The target was the ATP-dependent Clp protease adaptor ClpS from a Bacteroidota bacterium.

Target sequence: MNEESGKKELSRQEKGNDDRGWSLILHNDDHHTFDFVIGSLMEVLDHSAEQAEQCAFIAHTKGKCLVKKGHRDALLHQQGELARKGLVVSMKS

Starting antibody Fv, numbered sequentially along each chain: VH: EVQLQQSGAELVRAGSSVKMSCKASGYTITSYGMNWVKQRPGQGLEWIGYISLHKGEIKYNEKFKGKTTLTVDKSSSTAYMQLRSLTSEDSAVYFCARDRGYLPFLGMGYWGQGTTLTVSS VL: DIQMTQTTSSLSASLGDRVTISCRASQDIDGFLNWYQQKPDGTVSLLIYYASLLHSGVPSRFSGSGSGTDYSLTISNLEQEDIATYFCQQSRNYPWTFGGGTKLEIK

Structure prediction before any mutation:
Amino acid sequence: MNEESGKKELSRQEKGNDDRGWSLILHNDDHHTFDFVIGSLMEVLDHSAEQAEQCAFIAHTKGKCLVKKGHRDALLHQQGELARKGLVVSMKS
Amino acid sequence: EVQLQQSGAELVRAGSSVKMSCKASGYTITSYGMNWVKQRPGQGLEWIGYISLHKGEIKYNEKFKGKTTLTVDKSSSTAYMQLRSLTSEDSAVYFCARDRGYLPFLGMGYWGQGTTLTVSS
Amino acid sequence: DIQMTQTTSSLSASLGDRVTISCRASQDIDGFLNWYQQKPDGTVSLLIYYASLLHSGVPSRFSGSGSGTDYSLTISNLEQEDIATYFCQQSRNYPWTFGGGTKLEIK
Repeated sequence: MNEESGKKELSRQEKGNDDRGWSLILHNDDHHTFDFVIGSLMEVLDHSAEQAEQCAFIAHTKGKCLVKKGHRDALLHQQGELARKGLVVSMKS
Repeated sequence: EVQLQQSGAELVRAGSSVKMSCKASGYTITSYGMNWVKQRPGQGLEWIGYISLHKGEIKYNEKFKGKTTLTVDKSSSTAYMQLRSLTSEDSAVYFCARDRGYLPFLGMGYWGQGTTLTVSS
Repeated sequence: DIQMTQTTSSLSASLGDRVTISCRASQDIDGFLNWYQQKPDGTVSLLIYYASLLHSGVPSRFSGSGSGTDYSLTISNLEQEDIATYFCQQSRNYPWTFGGGTKLEIK
């Protein structure tokens, strides 16, 4: 295996680790209603009403809430959708 | 002052049905969820389910689905629980309990005094 | 269903003592843990919601703590009126479930 093939193989392993175990974090903001946040989480993350309500409550009381775990690319798309709705979201590995 | 007044003790025959009431005062009954909880001696507390008109939903603990029916009469500010096909396993104290606030996961903040049900053969 | 365990079924303490009652969930419940008091006459009252928040009208000698799967209720400066059975209850996932209760007696 040459050096370039070795780099690609290691890159695939590192990408595999980067693609798993990511977390999407919702941050509190004082500009959106509880109902708007709940609706956004249900629409974008496919939360049940109960999950969305609890996440909104945690974000409100604790300043942030882990709202989903998963693969990097999937969470990036969902982060973008939530950000377009005006919510403050970040990703963490 | 929020108060929940439950109907009196019941002595009923196995195989029959019973309907107990929980009259609410001090708030608008349609604004908060109403839970029902069973307590048998030595068995602790079991959540039966809840009814919420403001959310338009009724949830049952699967163990009690088919056994129970939860309703609310807005005009009398009264919640009801019907238990059917009664057996000795249904002998217990039953509580109604209102959610503390609009969110159902922040505790059951207000409790009725309990209704004792005794099922005889 | 999430199972709630209170391993101590009864305990005795003296007036003025600090008492801690433990509760464990079978999975992470994210702080969605409530505490109830049942007096000997059967009346039930909410004490603590969301692990640590004091319900309206509850004396400040009651406090709650914990995270993840492990939670506790602390009663400082124990008083005669605190004779009761204490139940934890998770509200993370339906169905809501209770611990088996801890009966507190004054010796």

All structures and binding effects here were model predictions, and experiments might show otherwise.

## Design 1

We began with VL Phe32Leu and VL Tyr50Trp, and predicted affinity decreased sharply. Phe32 had packed against target Gln54, Phe57 and Ile58, and Tyr50 against target Phe57 and Lys62. The mutant could not be placed reliably, so its contacts were unknown. Shrinking one side chain and enlarging the other may have spoiled the fit around Phe57. The starting sequence remained our working design.

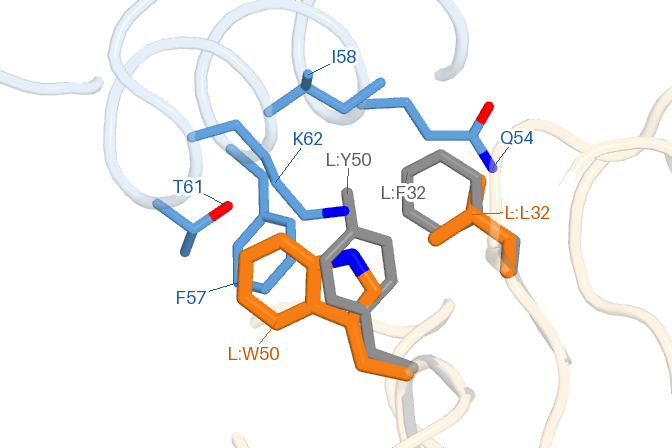
VL Phe32Leu and Tyr50Trp overlaid on the earlier pose near target Gln54, Phe57 and Lys62, with old side chains gray, new ones orange and target residues blue. These views use one predicted model apiece and draw its polar contacts as dashes; the text goes by what most predictions agree on, which may be fewer bonds.

## Design 2

With VH Phe105His and VL Arg92Leu, predicted binding was much weaker, and both were dropped. Phe105, in CDR-H3, had lain against target Glu53, Gln54 and Phe57, while Arg92 had hydrogen-bonded to Gln54. No dependable pose emerged, but histidine offers less hydrophobic surface, and leucine's side chain cannot hydrogen-bond.

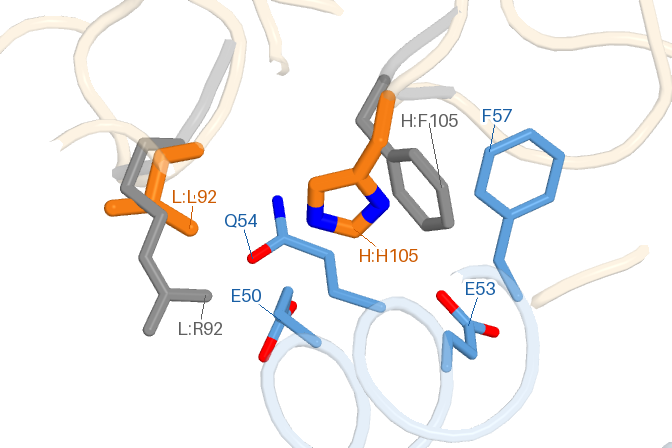
VH Phe105His and VL Arg92Leu on the earlier pose, beside target Glu53, Gln54 and Phe57.

## Design 3

Next came VL Phe32His and VL Tyr50Glu, whose predicted effect was strongly negative. Both aromatic neighbours of target Phe57 had become more polar, which plausibly suited its nonpolar ring poorly. The binding position was uncertain, and we kept neither mutation.

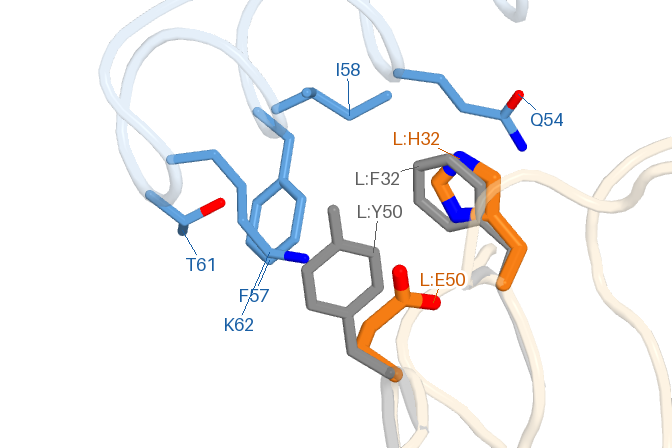
VL Phe32His and Tyr50Glu superimposed on the earlier pose, around target Phe57, Ile58 and Lys62.

## Design 4

Pairing VH Leu106Trp with VL Tyr50Ile greatly decreased predicted affinity. Both original residues had touched target Phe57. The replacements were hydrophobic too, so shape may have mattered, though there was no trustworthy pose to check. The working design stood.

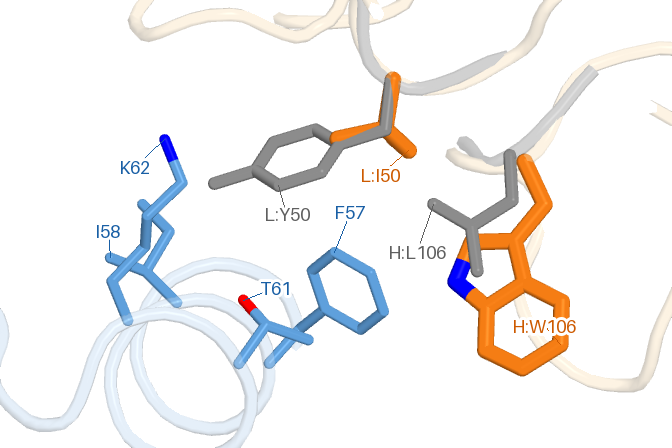
VH Leu106Trp and VL Tyr50Ile placed on the earlier pose, near target Phe57 and Lys62.

## Design 5

For VH Glu57Gln with VH Leu106Tyr, predicted binding was far weaker. Glutamine removed a negative charge near target Glu50, which might ordinarily help, but tyrosine may have fitted poorly where leucine had met target Phe57. The complex was too uncertain to tell, and the pair was discarded.

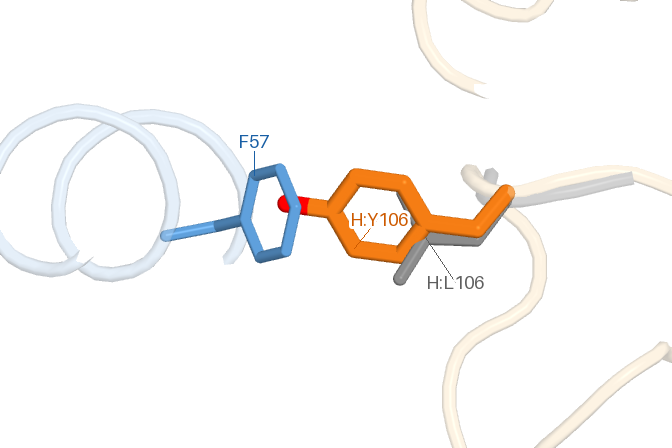
VH Leu106Tyr laid over the earlier pose, next to target Phe57.

## Design 6

VH Lys55Gly and VL Tyr50Gln had a large negative predicted effect. Glycine removed the side chain that had formed a salt bridge with target Glu53, and glutamine replaced the ring against target Phe57. Either loss could have mattered, and no convincing pose was found. We stayed with the starting sequence.

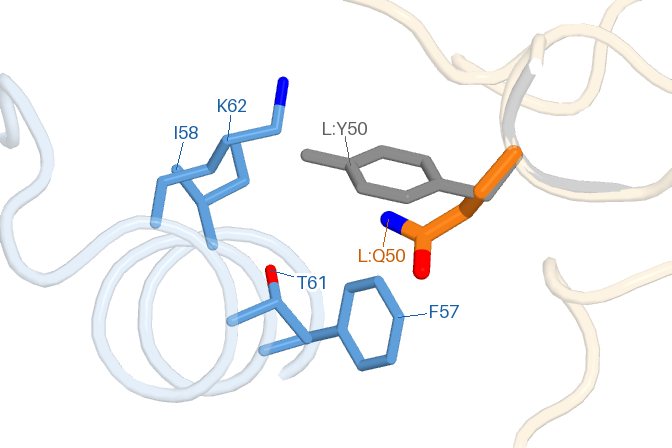
VL Tyr50Gln set onto the earlier pose, by target Phe57 and Lys62.

## Design 7

With VL Asp30Leu and VL Gly31Asp, in CDR-L1, predicted affinity increased. Asp30 had only grazed target Ile58, whereas leucine packed against it. Gly31 had made no consistent contact, whereas aspartate formed a salt bridge with target Lys62. Nonpolar now met nonpolar and acid met base, so either mutation could have helped. This became the working design.

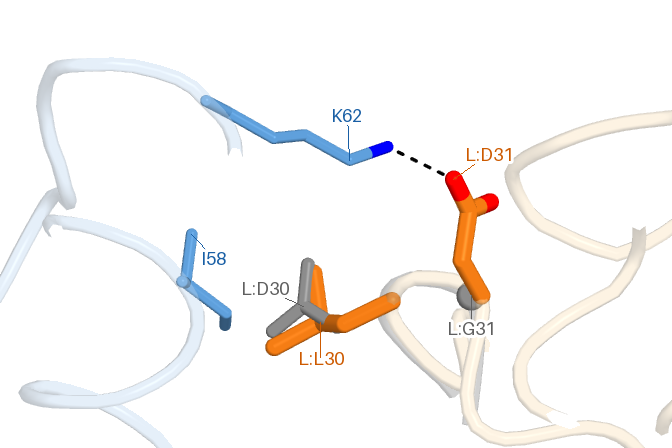
VL Asp30Leu and Gly31Asp with target Ile58 and Lys62.

## Design 8

In CDR-L3, VL Arg92His and VL Trp96Arg made predicted binding stronger. His92 preserved the hydrogen bonding to target Gln54, including the backbone interaction. Trp96 had lacked a stable contact, but Arg96 formed a salt bridge with target Glu50, a plausible source of the gain.

Nearby, VH Phe105 gained packing on Glu50 and VL Tyr50 on target Thr61, while VH Lys59 lost its bridge to Glu50 and VL Ser91 its backbone hydrogen bond to Gln54. Both mutations were carried forward.

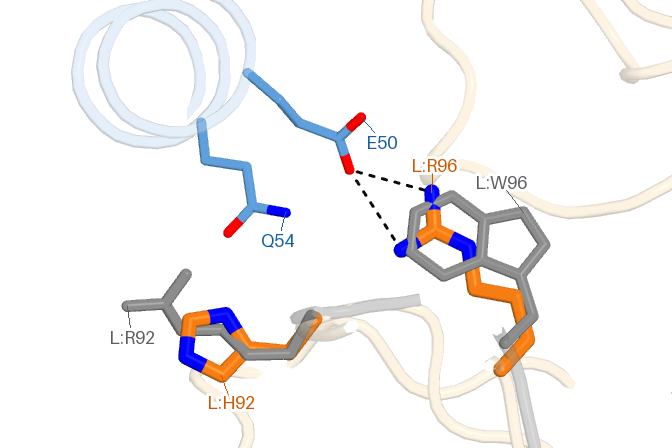
VL Arg92His and Trp96Arg with target Glu50 and Gln54.

## Design 9

Predicted affinity decreased steeply with VH Phe105His and VH Leu106Val. His105 hydrogen-bonded to target Glu53 and Gln54 but no longer packed on Phe57, which the smaller Val106 still reached. VL Leu30 also lost target Ile58, and VL Tyr50 and Tyr94 lost hydrogen bonds. The new polar contacts apparently could not compensate, and we retained design 8.

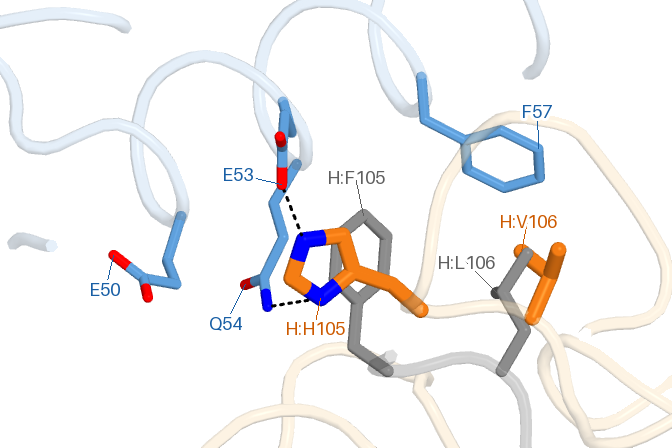
VH Phe105His and Leu106Val among target Glu50, Glu53, Gln54 and Phe57.

## Design 10

For VH Lys55Arg with VH Asp99Asn, the predicted effect was positive. Arg55, in CDR-H2, kept the salt bridge to target Glu53, and position 99 had no persistent target contact before or after. VH Glu57 even came close to the like-charged target Glu50, so the contacts did not explain the gain. Arginine's broader charged group, or one fewer negative charge facing an acidic patch, might have contributed. We adopted this as the working design.

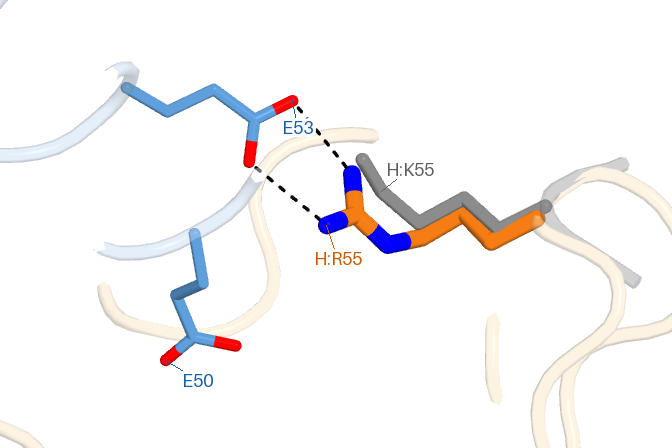
VH Lys55Arg near target Glu50 and Glu53.

## Design 11

After VH Leu103Ala and VL Tyr50Leu, predicted binding was much weaker. Leu103 had packed on target Phe34 and Glu53. Tyr50 had packed on target Phe57, Thr61 and Lys62 and hydrogen-bonded to Thr61. The pose became unreliable, perhaps because alanine lacked the reach and leucine lacked the ring and hydroxyl. Neither was kept.

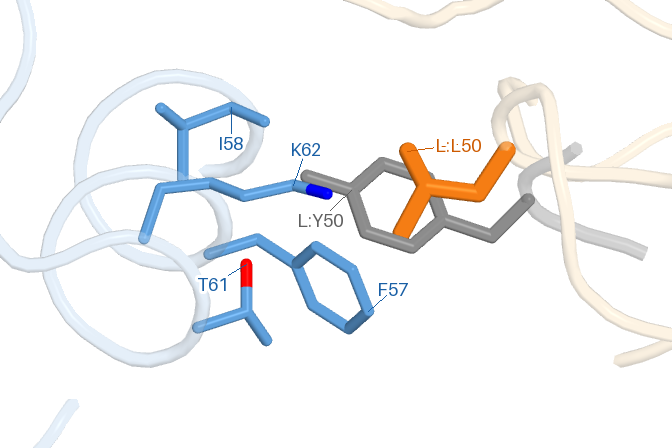
VL Tyr50Leu beside target Phe57, Thr61 and Lys62.

## Design 12

VL Ser91Arg together with VL Tyr94Asn decreased predicted affinity. Arg91, like the serine, only brushed target Glu50 and Gln54. Tyr94 had both packed on and hydrogen-bonded to Glu50, which the shorter asparagine scarcely reached. That loss seemed the likelier cause, and design 10 stayed in place.

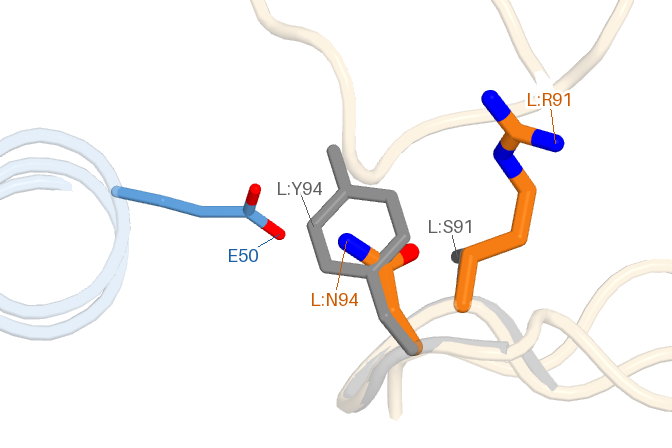
VL Ser91Arg and Tyr94Asn near target Glu50.

## Design 13

The predicted effect of VL Tyr50Met and VL Tyr94Asp was heavily negative. Methionine still touched target Phe57 but lost Thr61 and Lys62. Aspartate replaced tyrosine's hydrogen bond and packing with a probably repulsive charge beside target Glu50. Although VH Lys59 regained its bridge to Glu50, the pair was set aside.

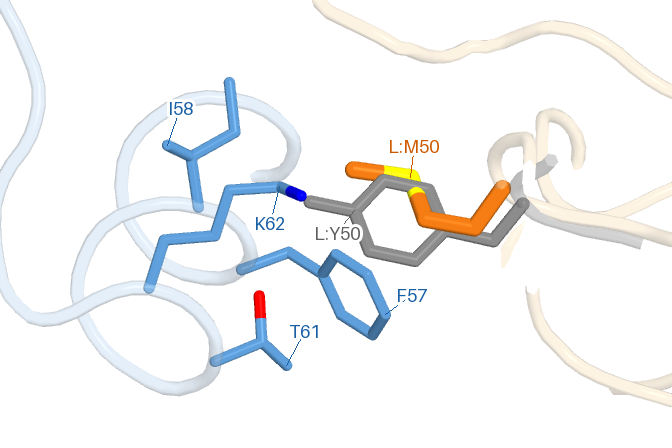
VL Tyr50Met facing target Phe57, Thr61 and Lys62.

## Design 14

With VL Leu30Val and VL Arg96Gln, predicted affinity showed a large decrease. Valine still packed on target Ile58, but neutral glutamine lost the salt bridge to target Glu50. VH Phe105's packing and VL Tyr94's hydrogen bond to Glu50 also disappeared, although VH Lys59 bridged to it again. This suggested that Arg96 helped organize that patch, and the working design was unchanged.

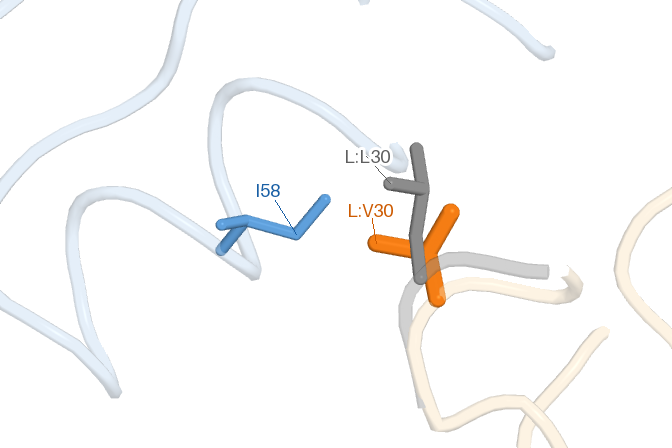
VL Leu30Val against target Ile58.

## Design 15

VH Leu103Ile and VH Leu106Glu left predicted binding far weaker. Isoleucine packed on target Phe57 instead of Phe34 and Glu53, perhaps because its branching redirected it. Glu106 still touched Phe57, but brought a charge to a nonpolar surface. We carried neither forward.

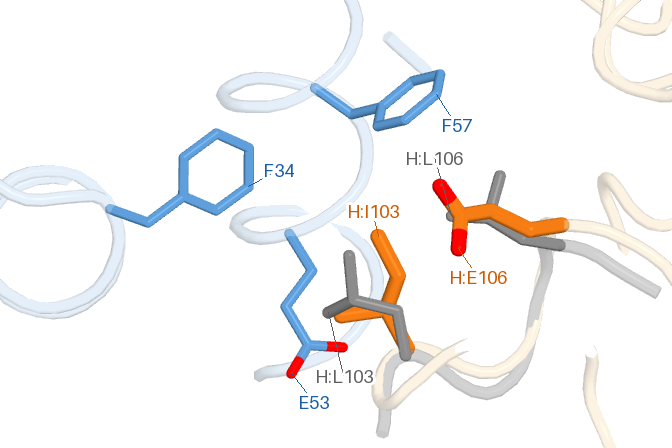
VH Leu103Ile and Leu106Glu with target Phe34, Glu53 and Phe57.

## What the predictions favored

Design 10 was the best overall, with a confidently modelled interface and much stronger predicted binding than the start. It carried VH Lys55Arg and Asp99Asn, plus VL Asp30Leu, Gly31Asp, Arg92His and Trp96Arg.

Final sequence: VH: EVQLQQSGAELVRAGSSVKMSCKASGYTITSYGMNWVKQRPGQGLEWIGYISLHRGEIKYNEKFKGKTTLTVDKSSSTAYMQLRSLTSEDSAVYFCARNRGYLPFLGMGYWGQGTTLTVSS VL: DIQMTQTTSSLSASLGDRVTISCRASQDILDFLNWYQQKPDGTVSLLIYYASLLHSGVPSRFSGSGSGTDYSLTISNLEQEDIATYFCQQSHNYPRTFGGGTKLEIK

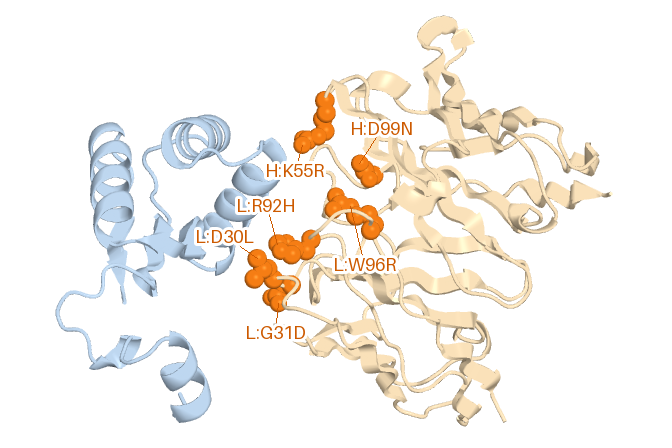
The whole final complex, with the target pale blue, the binder pale orange and side chains that differ from the start as orange spheres.

Because mutations came in pairs, individual preferences remained inferences. The predictions favored a hydrophobic core around target Phe57: aromatic rings at VH Phe105, VL Phe32 and VL Tyr50, and leucine at VH 106. Leucines at VH 103 and VL 30 extended that packing to target Phe34 and Ile58.

Around this core, they favored complementary charges: VH Arg55 for target Glu53, VL Arg96 for Glu50 and VL Asp31 for Lys62. Hydrogen bonds came from VL His92 to target Gln54, VL Tyr94 to Glu50 and VL Tyr50 to Thr61.

The predictions argued against replacing VL Tyr50, resizing the core side chains or making them more polar, removing the salt bridges made by VH 55 or VL 96, and placing an acid at VL 94 beside target Glu50.